# Mutating a nanobody against Clonorchis sinensis cathepsin E

The target is cathepsin E from Clonorchis sinensis.

Target sequence: MLGVYNPRVNLPAFGDGHLGLGHPDVERKLTDFSILDVMSSNNMINYKRFTLFCVCSTHRNNLEPDARIVFGSHASVNPRAFHMVPLVAFRGSWKLHILSLGTPTGPISQRLLVGMLDSTSWLSKLSVAHAETVNTGLGAQKSGNLYVVDCNRMDQMPILRIALDGAQFDLHPRAYIQQDVVEGRMRCFSSIVPDPAVKSGGMILGMTFMEHFIITFDQQQRKMGFQQRVC

Starting nanobody, numbered sequentially like the target: QVQLQESGGGLVQAGGSLRLSCAASAAISDDSSMGWYRQAPGKERAAAAAAFGDGSTAAADSVKGRFTISRDNAKNTVYLQMNSLKPEDTAVYYCAAFGVWDDEDDYWGQGTQVTVSS

Structure prediction before any mutation:
């Protein structure tokens, strides 16, 4: 067994298993921690950790099958390559603190957030009010449910700086701006969208965020690790 | 409706200490943060420190090592111990409780003034 047993867990599409990285609720809480506990108890892994390598969705290439998940300690995963941040350990959920969202010139928001990785969400989500503050501070303009930018000026948008507890990451506009074609026109919009179900202390980090990192989930040390990559 | 009541602000000399308290009128979800935000003159309100029901905490870099937050779930109270105070710490300090999900609400206190003199 490749160490995944969970019919109730929402996971990225990879391998022959699923791990719940989504929004915690009563029915889904602690499932990811349960699988590592079961694998460890059956001597299938020597360390309660998994590392996620997502497929780059914005540059998807069906000839690049590099999505994978690695359980336990393994030579292909170098722990020193990760910036480790403490886990907000609420009932085994994979949550972390986000200290600020902003740019290299300064924060747009210094609200302390609980960030949660959700592999079932394409986009990242903030409360309605906070999404507006962040997106307008980045220079995007509200258009219905989205915050849009002029595609011709996309590369002139600022770097998005995300500060975590003990780590900081800079996302260039191509990493946080999505592009699609609607009615024959190119549309460019922020990957951070408003969601009324998200309160002012929360943030959902979706696949458009996760694809820019190799992410290790370390239950043993109660930490999450991030290694930024180029998609 | 949950109400947040701050206490413990005031005037203190640089290098001194203060302890802020914030009592909630009812229990706050374990998933919600309870913490302190501050607004210095001419600046936007920014987070100082927060505590969660599981005992985990987070603090802004500007106060890390000087401010210690603790949460007493039995009393629905959060405390901010502020040590080695600097004039830059002068601000109105607001207690806040922020939810994460749709079944959790946000609450703000009225604020308490902290003034650190040279």
């Amino acid at each position: 067994m490749l160490g995944v047993y969970n019919p109730r867990v929402n996971l990225p599409a990879f391998g022959d298993g699923h791990l719940g990285l989504g929004h915690p609720d009563v029915e889904r809480k602690l499932t990811d921690f349960s699988i590592l506990d079961v694998m460890s108890s059956n001597n299938m892994i020597n360390y309660k950790r998994f590392t996620l390598f997502c497929v780059c969705s914005t540059h998807r290439n069906n000839l690049e099958p590099d999505a994978r998940i690695v359980f336990g300690s393994h030579a292909s995963v170098n722990p020193r390559a990760f910036h480790m941040v403490p886990l907000v350990a609420f009932r085994g959920s994979w949550k972390l603190h986000i200290l600020s969202l902003g740019t290299p010139t300064g924060p747009i928001s210094q609200r302390l957030l609980v960030g949660m990785l959700d592999s079932t969400s394409w986009l990242s989500k903030l409360s309605v009010a906070h999404a507006e503050t962040v997106n307008t501070g980045l220079g995007a303009q509200k258009s219905g449910n989205l915050y849009v930018v002029d595609c011709n000026r996309m590369d002139q948008m600022p770097i998005l700086r995300i500060a975590l507890d003990g780590a900081q990451f800079d996302l260039h506009p191509r990493a946080y701006i999505q592009q699609d074609v609607v009615e024959g026109r190119m549309r460019c919009f922020s990957s951070i969208v408003p969601d009324p179900a998200v309160k002012s202390g929360g943030m959902i980090l979706g696949m458009t965020f996760m694809e820019h990192f190799i992410i290790t989930f370390d239950q043993q040390q109660r930490k999450m690790g991030f290694q930024q990559r180029v998609c | 409706q949950v109400q947040l009541q701050e206490s413990g602000g005031g005037l203190v000399q640089a290098g001194g200490s203060l302890r802020l308290s914030c009592a909630a009128s009812a229990a706050i979800s374990d998933d919600s943060s309870m913490g302190w935000y501050r607004q210095a003159p001419g600046k936007e309100r920014a987070a100082a420190a927060a505590a969660f029901g599981d005992g985990s905490t987070a603090a802004a870099d500007s106060v890390k090592g000087r401010f210690t937050i603790s949460r007493d779930n039995a009393k629905n109270t959060v405390y901010l111990q502020m040590n080695s105070l600097k004039p830059e710490d002068t601000a109105v300090y607001y207690c806040a409780a922020f939810g994460v999900w749709d079944d959790e609400d946000d609450y703000w206190g009225q604020g308490t003034q902290v003034t650190v003199s040279s």

All structures and binding outcomes here are computed predictions, not measurements.

## Gly99 to Phe, Glu104 to Pro and Asp106 to Phe

The starting nanobody is the first reference. In its CDR3, Gly99 makes a backbone hydrogen bond with target Gly201, Glu104 grazes target Lys199, and Asp106 hydrogen bonds to target Ser200.

The variant comes out far behind in the prediction and has no reliable pose. Added bulk, a stiffer backbone or lost charge could each be responsible.

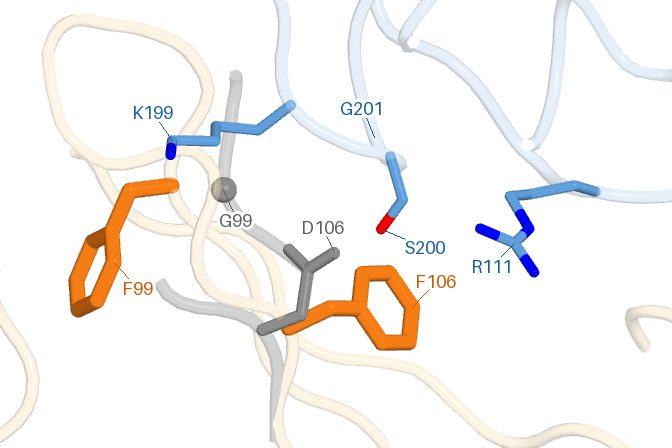
Gly99 to Phe and Asp106 to Phe, overlaid on the reference pose near target Arg111, Ser200 and Gly201, with old side chains gray, new ones orange and target residues blue. These views use one predicted model apiece and draw its polar contacts as dashes; the text follows the consensus of the predictions, so the two can differ.

## Phe52 to Leu, Ser56 to Ala and Glu104 to Asp

In CDR2, Phe52 packs against target His97 and Val114, while Ser56 brushes target Val88 and His97. Glu104 lightly touches target Lys199.

Predicted affinity rises, making this the reference. Leu52 keeps the Val114 contact, Ala56 and Asp104 remain peripheral, and binder Asp54 gains packing on target Phe90. Smaller side chains may let CDR2 settle better, though no mutation is isolated.

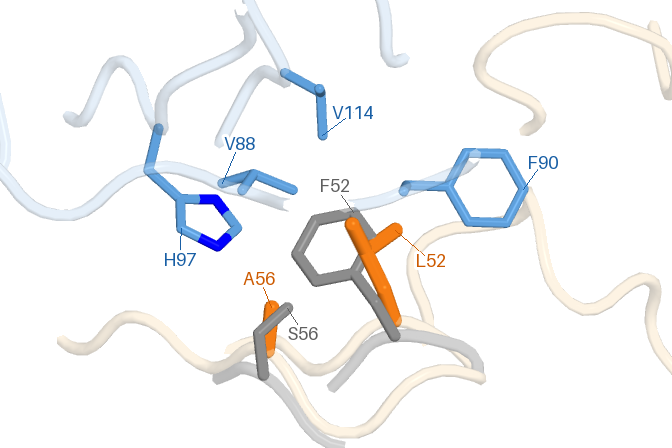
Phe52 to Leu and Ser56 to Ala, with target Val88, Phe90, His97 and Val114.

## Asp54 to Trp and Ala59 to Phe

Both positions lie in CDR2. Asp54 rests against target Phe90, and Ala59 has no consistent partner.

The pair is predicted to be strongly deleterious, and the binder cannot be placed with confidence. There may be too little room for one or both rings.

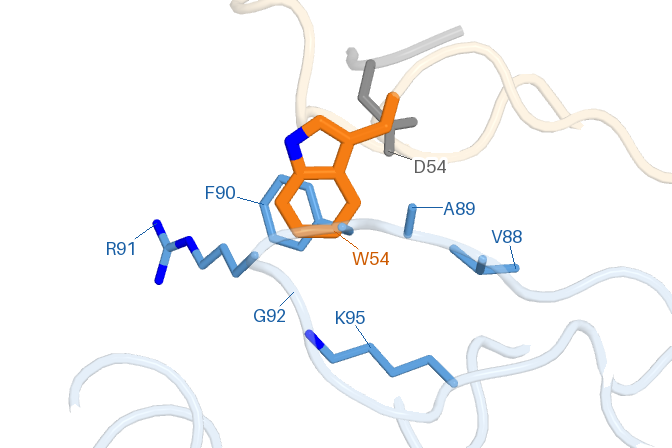
Asp54 to Trp, overlaid on the reference pose beside target Val88 through Gly92.

## Trp101 to Tyr and Asp104 to Tyr

In CDR3, Trp101 packs against target Pro24, Met116 and Ile204, while Asp104 just reaches target Lys199.

This variant underperforms badly in silico. Without a trustworthy pose, the effect of a smaller ring at 101 cannot be separated from that of replacing an acid with a ring at 104.

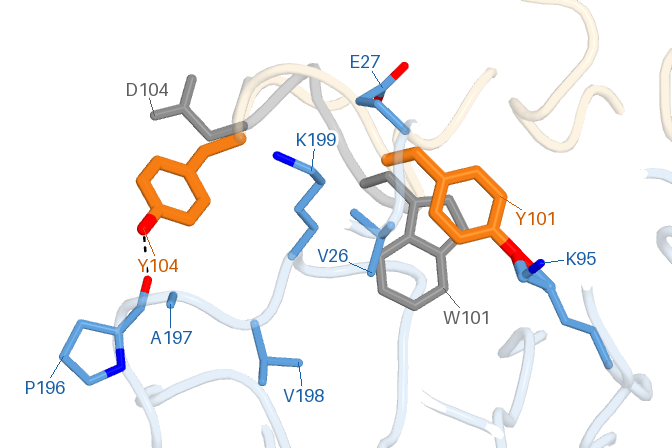
Trp101 to Tyr and Asp104 to Tyr, with target Lys95 and Pro196 through Lys199.

## Leu52 to Lys and Gly99 to His

Leu52 contacts target Val114, and Gly99 bonds through its backbone to target Gly201.

Predicted affinity falls sharply, and no dependable pose emerges. Lysine may be costly beside a hydrophobic residue, or histidine may crowd the backbone contact.

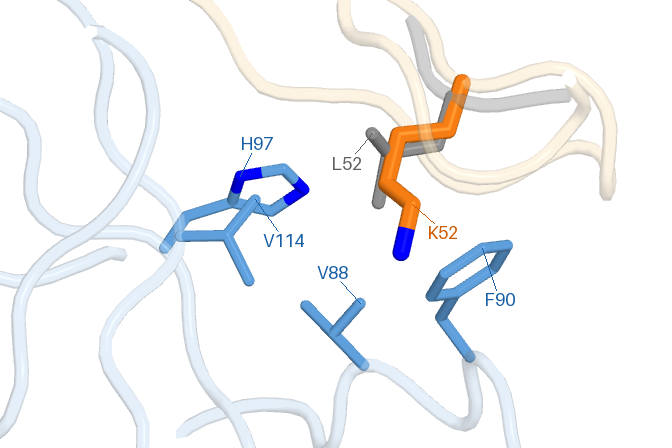
Leu52 to Lys, overlaid on the reference pose near target Val88, Phe90, His97 and Val114.

## Phe98 to Leu

Phe98, early in CDR3, lies against target Arg111.

The predicted effect is negative. Leu98 still packs on Arg111, and binder Ala47 and Leu52 gain contacts, but binder Asp31 loses its packing on target Phe90. Leucine probably substitutes imperfectly for an aromatic face, which can interact favorably with arginine's positive charge.

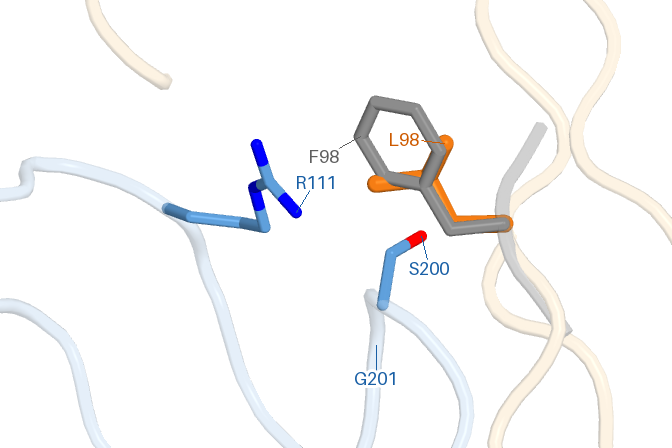
Phe98 to Leu, with target Arg111, Ser200 and Gly201.

## Asp31 to Leu, Ala58 to Leu and Asp102 to Tyr

Asp31 in CDR1 packs on target Phe90 and forms a salt bridge with target Arg91. Ala58 in CDR2 skims target Leu99 and Leu112, and Asp102 in CDR3 skims target Lys199.

The combination is predicted to be highly deleterious and yields no credible pose. Removing acids near basic target residues is a plausible cause, as is crowding at 58.

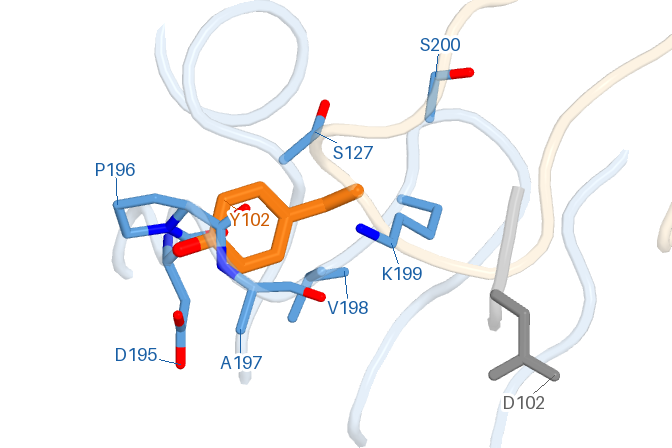
Asp102 to Tyr, overlaid on the reference pose beside target Asp195 through Ser200.

## Phe98 to Asn

Here the ring against target Arg111 gives way to a small polar amide.

The variant lands far behind the reference in the prediction. Asn98 makes only glancing contact with target Arg111, Ser200 and Gly201, and new CDR2 packing on target Val88 does not compensate. Together with the milder loss for leucine, this suggests that position 98 benefits from a broad, nonpolar surface.

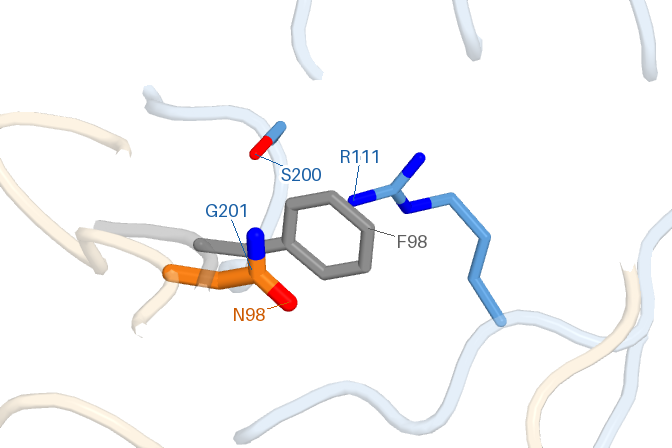
Phe98 to Asn, with target Arg111, Ser200 and Gly201.

## Leu52 to Ala

This mutation shortens the CDR2 side chain that packs on target Val114.

It outperforms in silico and becomes the reference. The pose shifts: Ala52 meets target Val88, binder Ser33 and Ala50 engage target His97, and framework Tyr37 packs on target Leu112. Binder Asp54, Phe98 and Gly99 lose contacts with target Phe90, Arg111 and Gly201, respectively. Less bulk probably lets the nanobody sit better against the strand carrying His97.

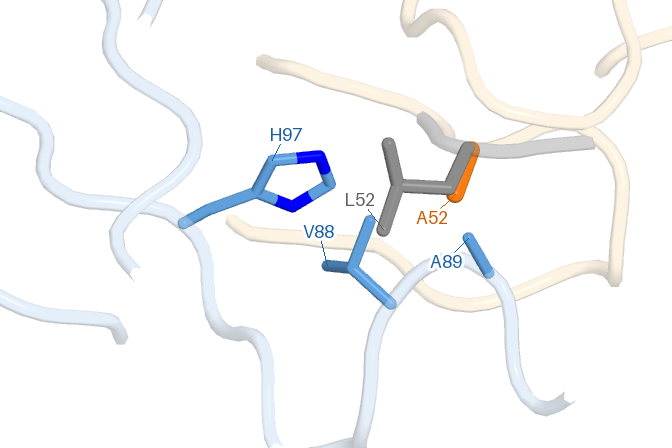
Leu52 to Ala, with the previous binder overlaid on the new pose near target Val88, Ala89 and His97.

## Val100 to Gly and Asp103 to Thr

Both CDR3 residues have only marginal contact with target Lys199.

The pair is predicted to be beneficial and is carried forward. The new residues touch the target only lightly, but binder Trp101 gains packing and a hydrogen bond with target Val114, and Phe98 returns to target Arg111. Binder Asp104 and Asp106 lose their hydrogen bonds to target Ser200. Glycine's flexibility may help the loop reseat, although threonine could contribute too.

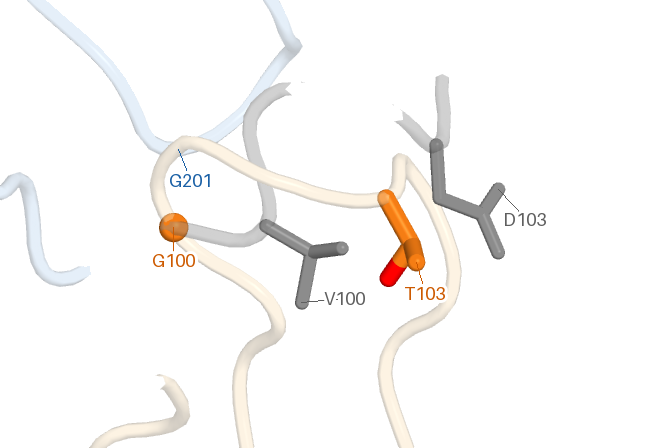
Val100 to Gly and Asp103 to Thr, with target Gly201.

## Ala52 to Phe and Ala56 to Ser

These mutations restore two starting residues. Ala52 now brushes target Val88 and His97, and Ala56 packs on Val88.

Predicted affinity drops steeply. Phe52 packs on target His97 and Leu99, but binder Ser33 and Ala50 lose their hold on His97, Ser56 leaves Val88, and Tyr37 loses its hydrogen bond to target Leu112. The ring likely displaces its neighbors, consistent with the earlier preference for less bulk at 52, though serine may share the blame.

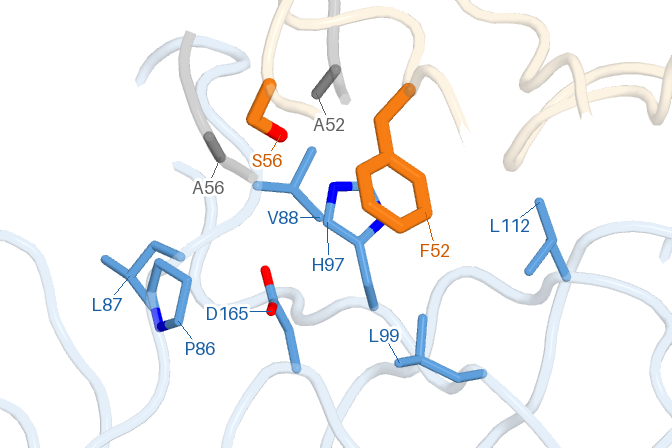
Ala52 to Phe and Ala56 to Ser, with target Val88, His97, Leu99 and Leu112.

## Asp106 to Met

In the current reference, Asp106 in CDR3 forms a salt bridge with target Arg111.

The predicted effect is strongly negative. Met106 packs on Arg111 but cannot pair with its charge, and binder Trp101 loses its hydrogen bond to target Val114. Nonpolar contact appears to be a poor replacement for the salt bridge.

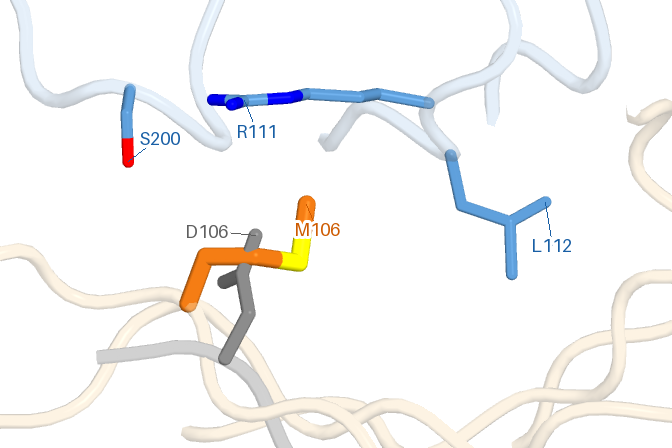
Asp106 to Met, with target Arg111, Leu112 and Ser200.

## Trp101 to Lys

Trp101 packs among target Lys95, Val114, Met116 and Gly202 through Ile204, and hydrogen bonds to the Val114 backbone.

The mutation is predicted to be roughly neutral, so the reference keeps tryptophan. Lys101 makes a backbone hydrogen bond to target Lys199. Framework Ala46 and Ala47 gain contacts around target Gln110 and Leu112, while binder Ala59, Asp61 and Lys64 lose contacts around target Asp165 and Gly166. These exchanges do not clearly explain why losing so much packing costs so little.

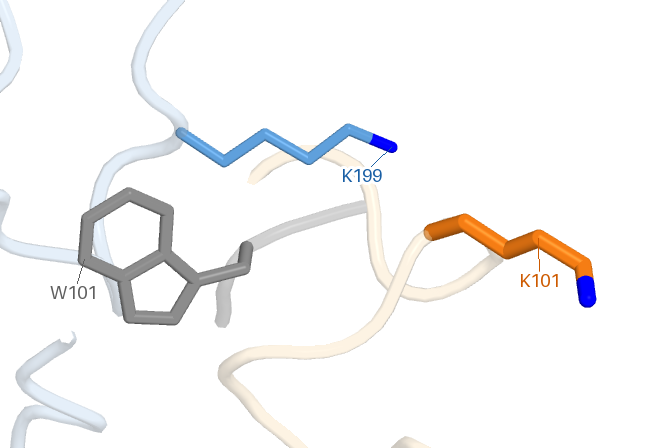
Trp101 to Lys, with the previous binder overlaid on the new pose near target Lys199.

## Asp106 to Leu

A branched hydrophobic side chain replaces the acid paired with target Arg111.

The variant underperforms by a wide margin in silico, and its placement is uncertain. As with methionine, the missing negative charge is the likely reason.

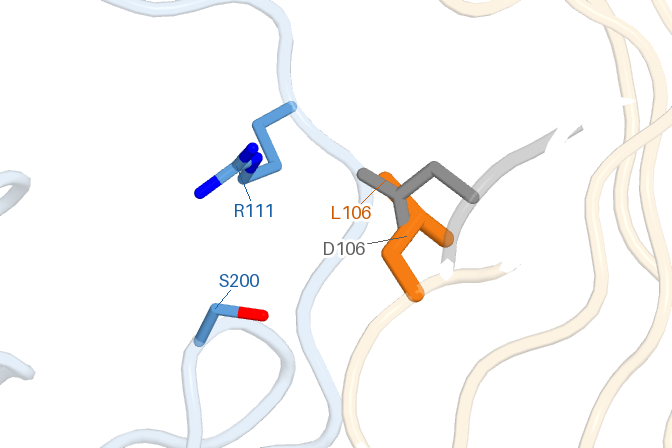
Asp106 to Leu, with target Arg111 and Ser200.

## Asp102 to Glu

Asp102 now forms a salt bridge with target Arg91, and this mutation lengthens it by a methylene group.

The variant comes out ahead in the prediction and becomes the reference. Glu102 keeps the salt bridge and adds packing on target Phe90. Binder Asp30 also reaches Phe90, Gly99 bonds through its backbone to target Arg111, and Asp104 packs on target Lys199. The extra length probably allows charge pairing and packing together.

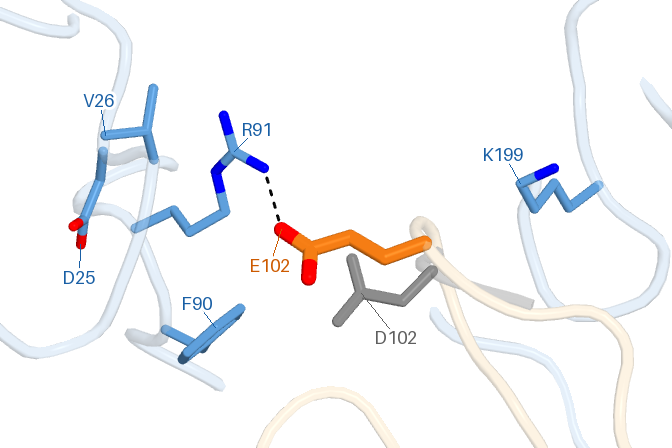
Asp102 to Glu, with target Phe90, Arg91 and Lys199.

## The final design and what the target wants

That variant is the best overall, with a confidently modelled interface and predicted affinity far above the start. It carries Phe52 to Ala, Ser56 to Ala, Val100 to Gly, Asp102 to Glu, Asp103 to Thr and Glu104 to Asp.

Final sequence: QVQLQESGGGLVQAGGSLRLSCAASAAISDDSSMGWYRQAPGKERAAAAAAAGDGATAAADSVKGRFTISRDNAKNTVYLQMNSLKPEDTAVYYCAAFGGWETDDDYWGQGTQVTVSS

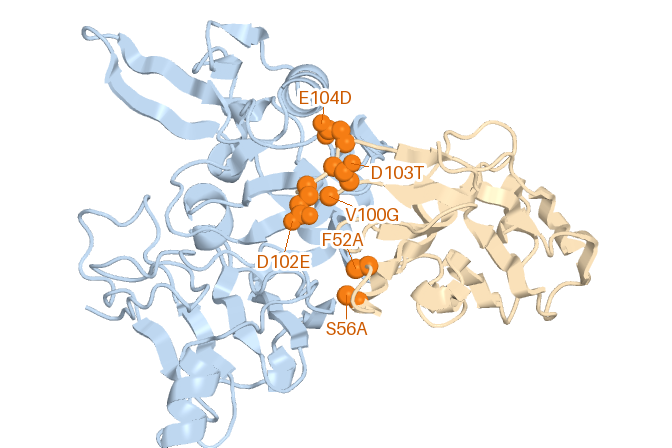
The final complex, with the target pale blue, the binder pale orange and side chains that differ from the start shown as orange spheres.

The predictions favor a compact CDR2 against target Val88 and His97. Alanine suits binder position 52, while Ala56 is supported only in combination. Binder Ser33 and Ala50 also engage His97, and framework Tyr37 and Lys64 extend the interface to target Gln110 and Asp165, respectively.

In CDR3, the predictions favor acids facing the target's arginines: Glu102 for Arg91 and Asp106 for Arg111, with aromatic Phe98 also against Arg111. Gly100 and Thr103 help as a pair. Trp101 covers the hydrophobic patch around target Val114 and Met116, although lysine does about as well in the model.

The changes to avoid are bulk at binder position 52, leucine or especially asparagine at 98, and hydrophobic replacements at 106. Larger residues at 54, 58, 59, 99 and 104 also call for caution, though they were tried only alongside other mutations.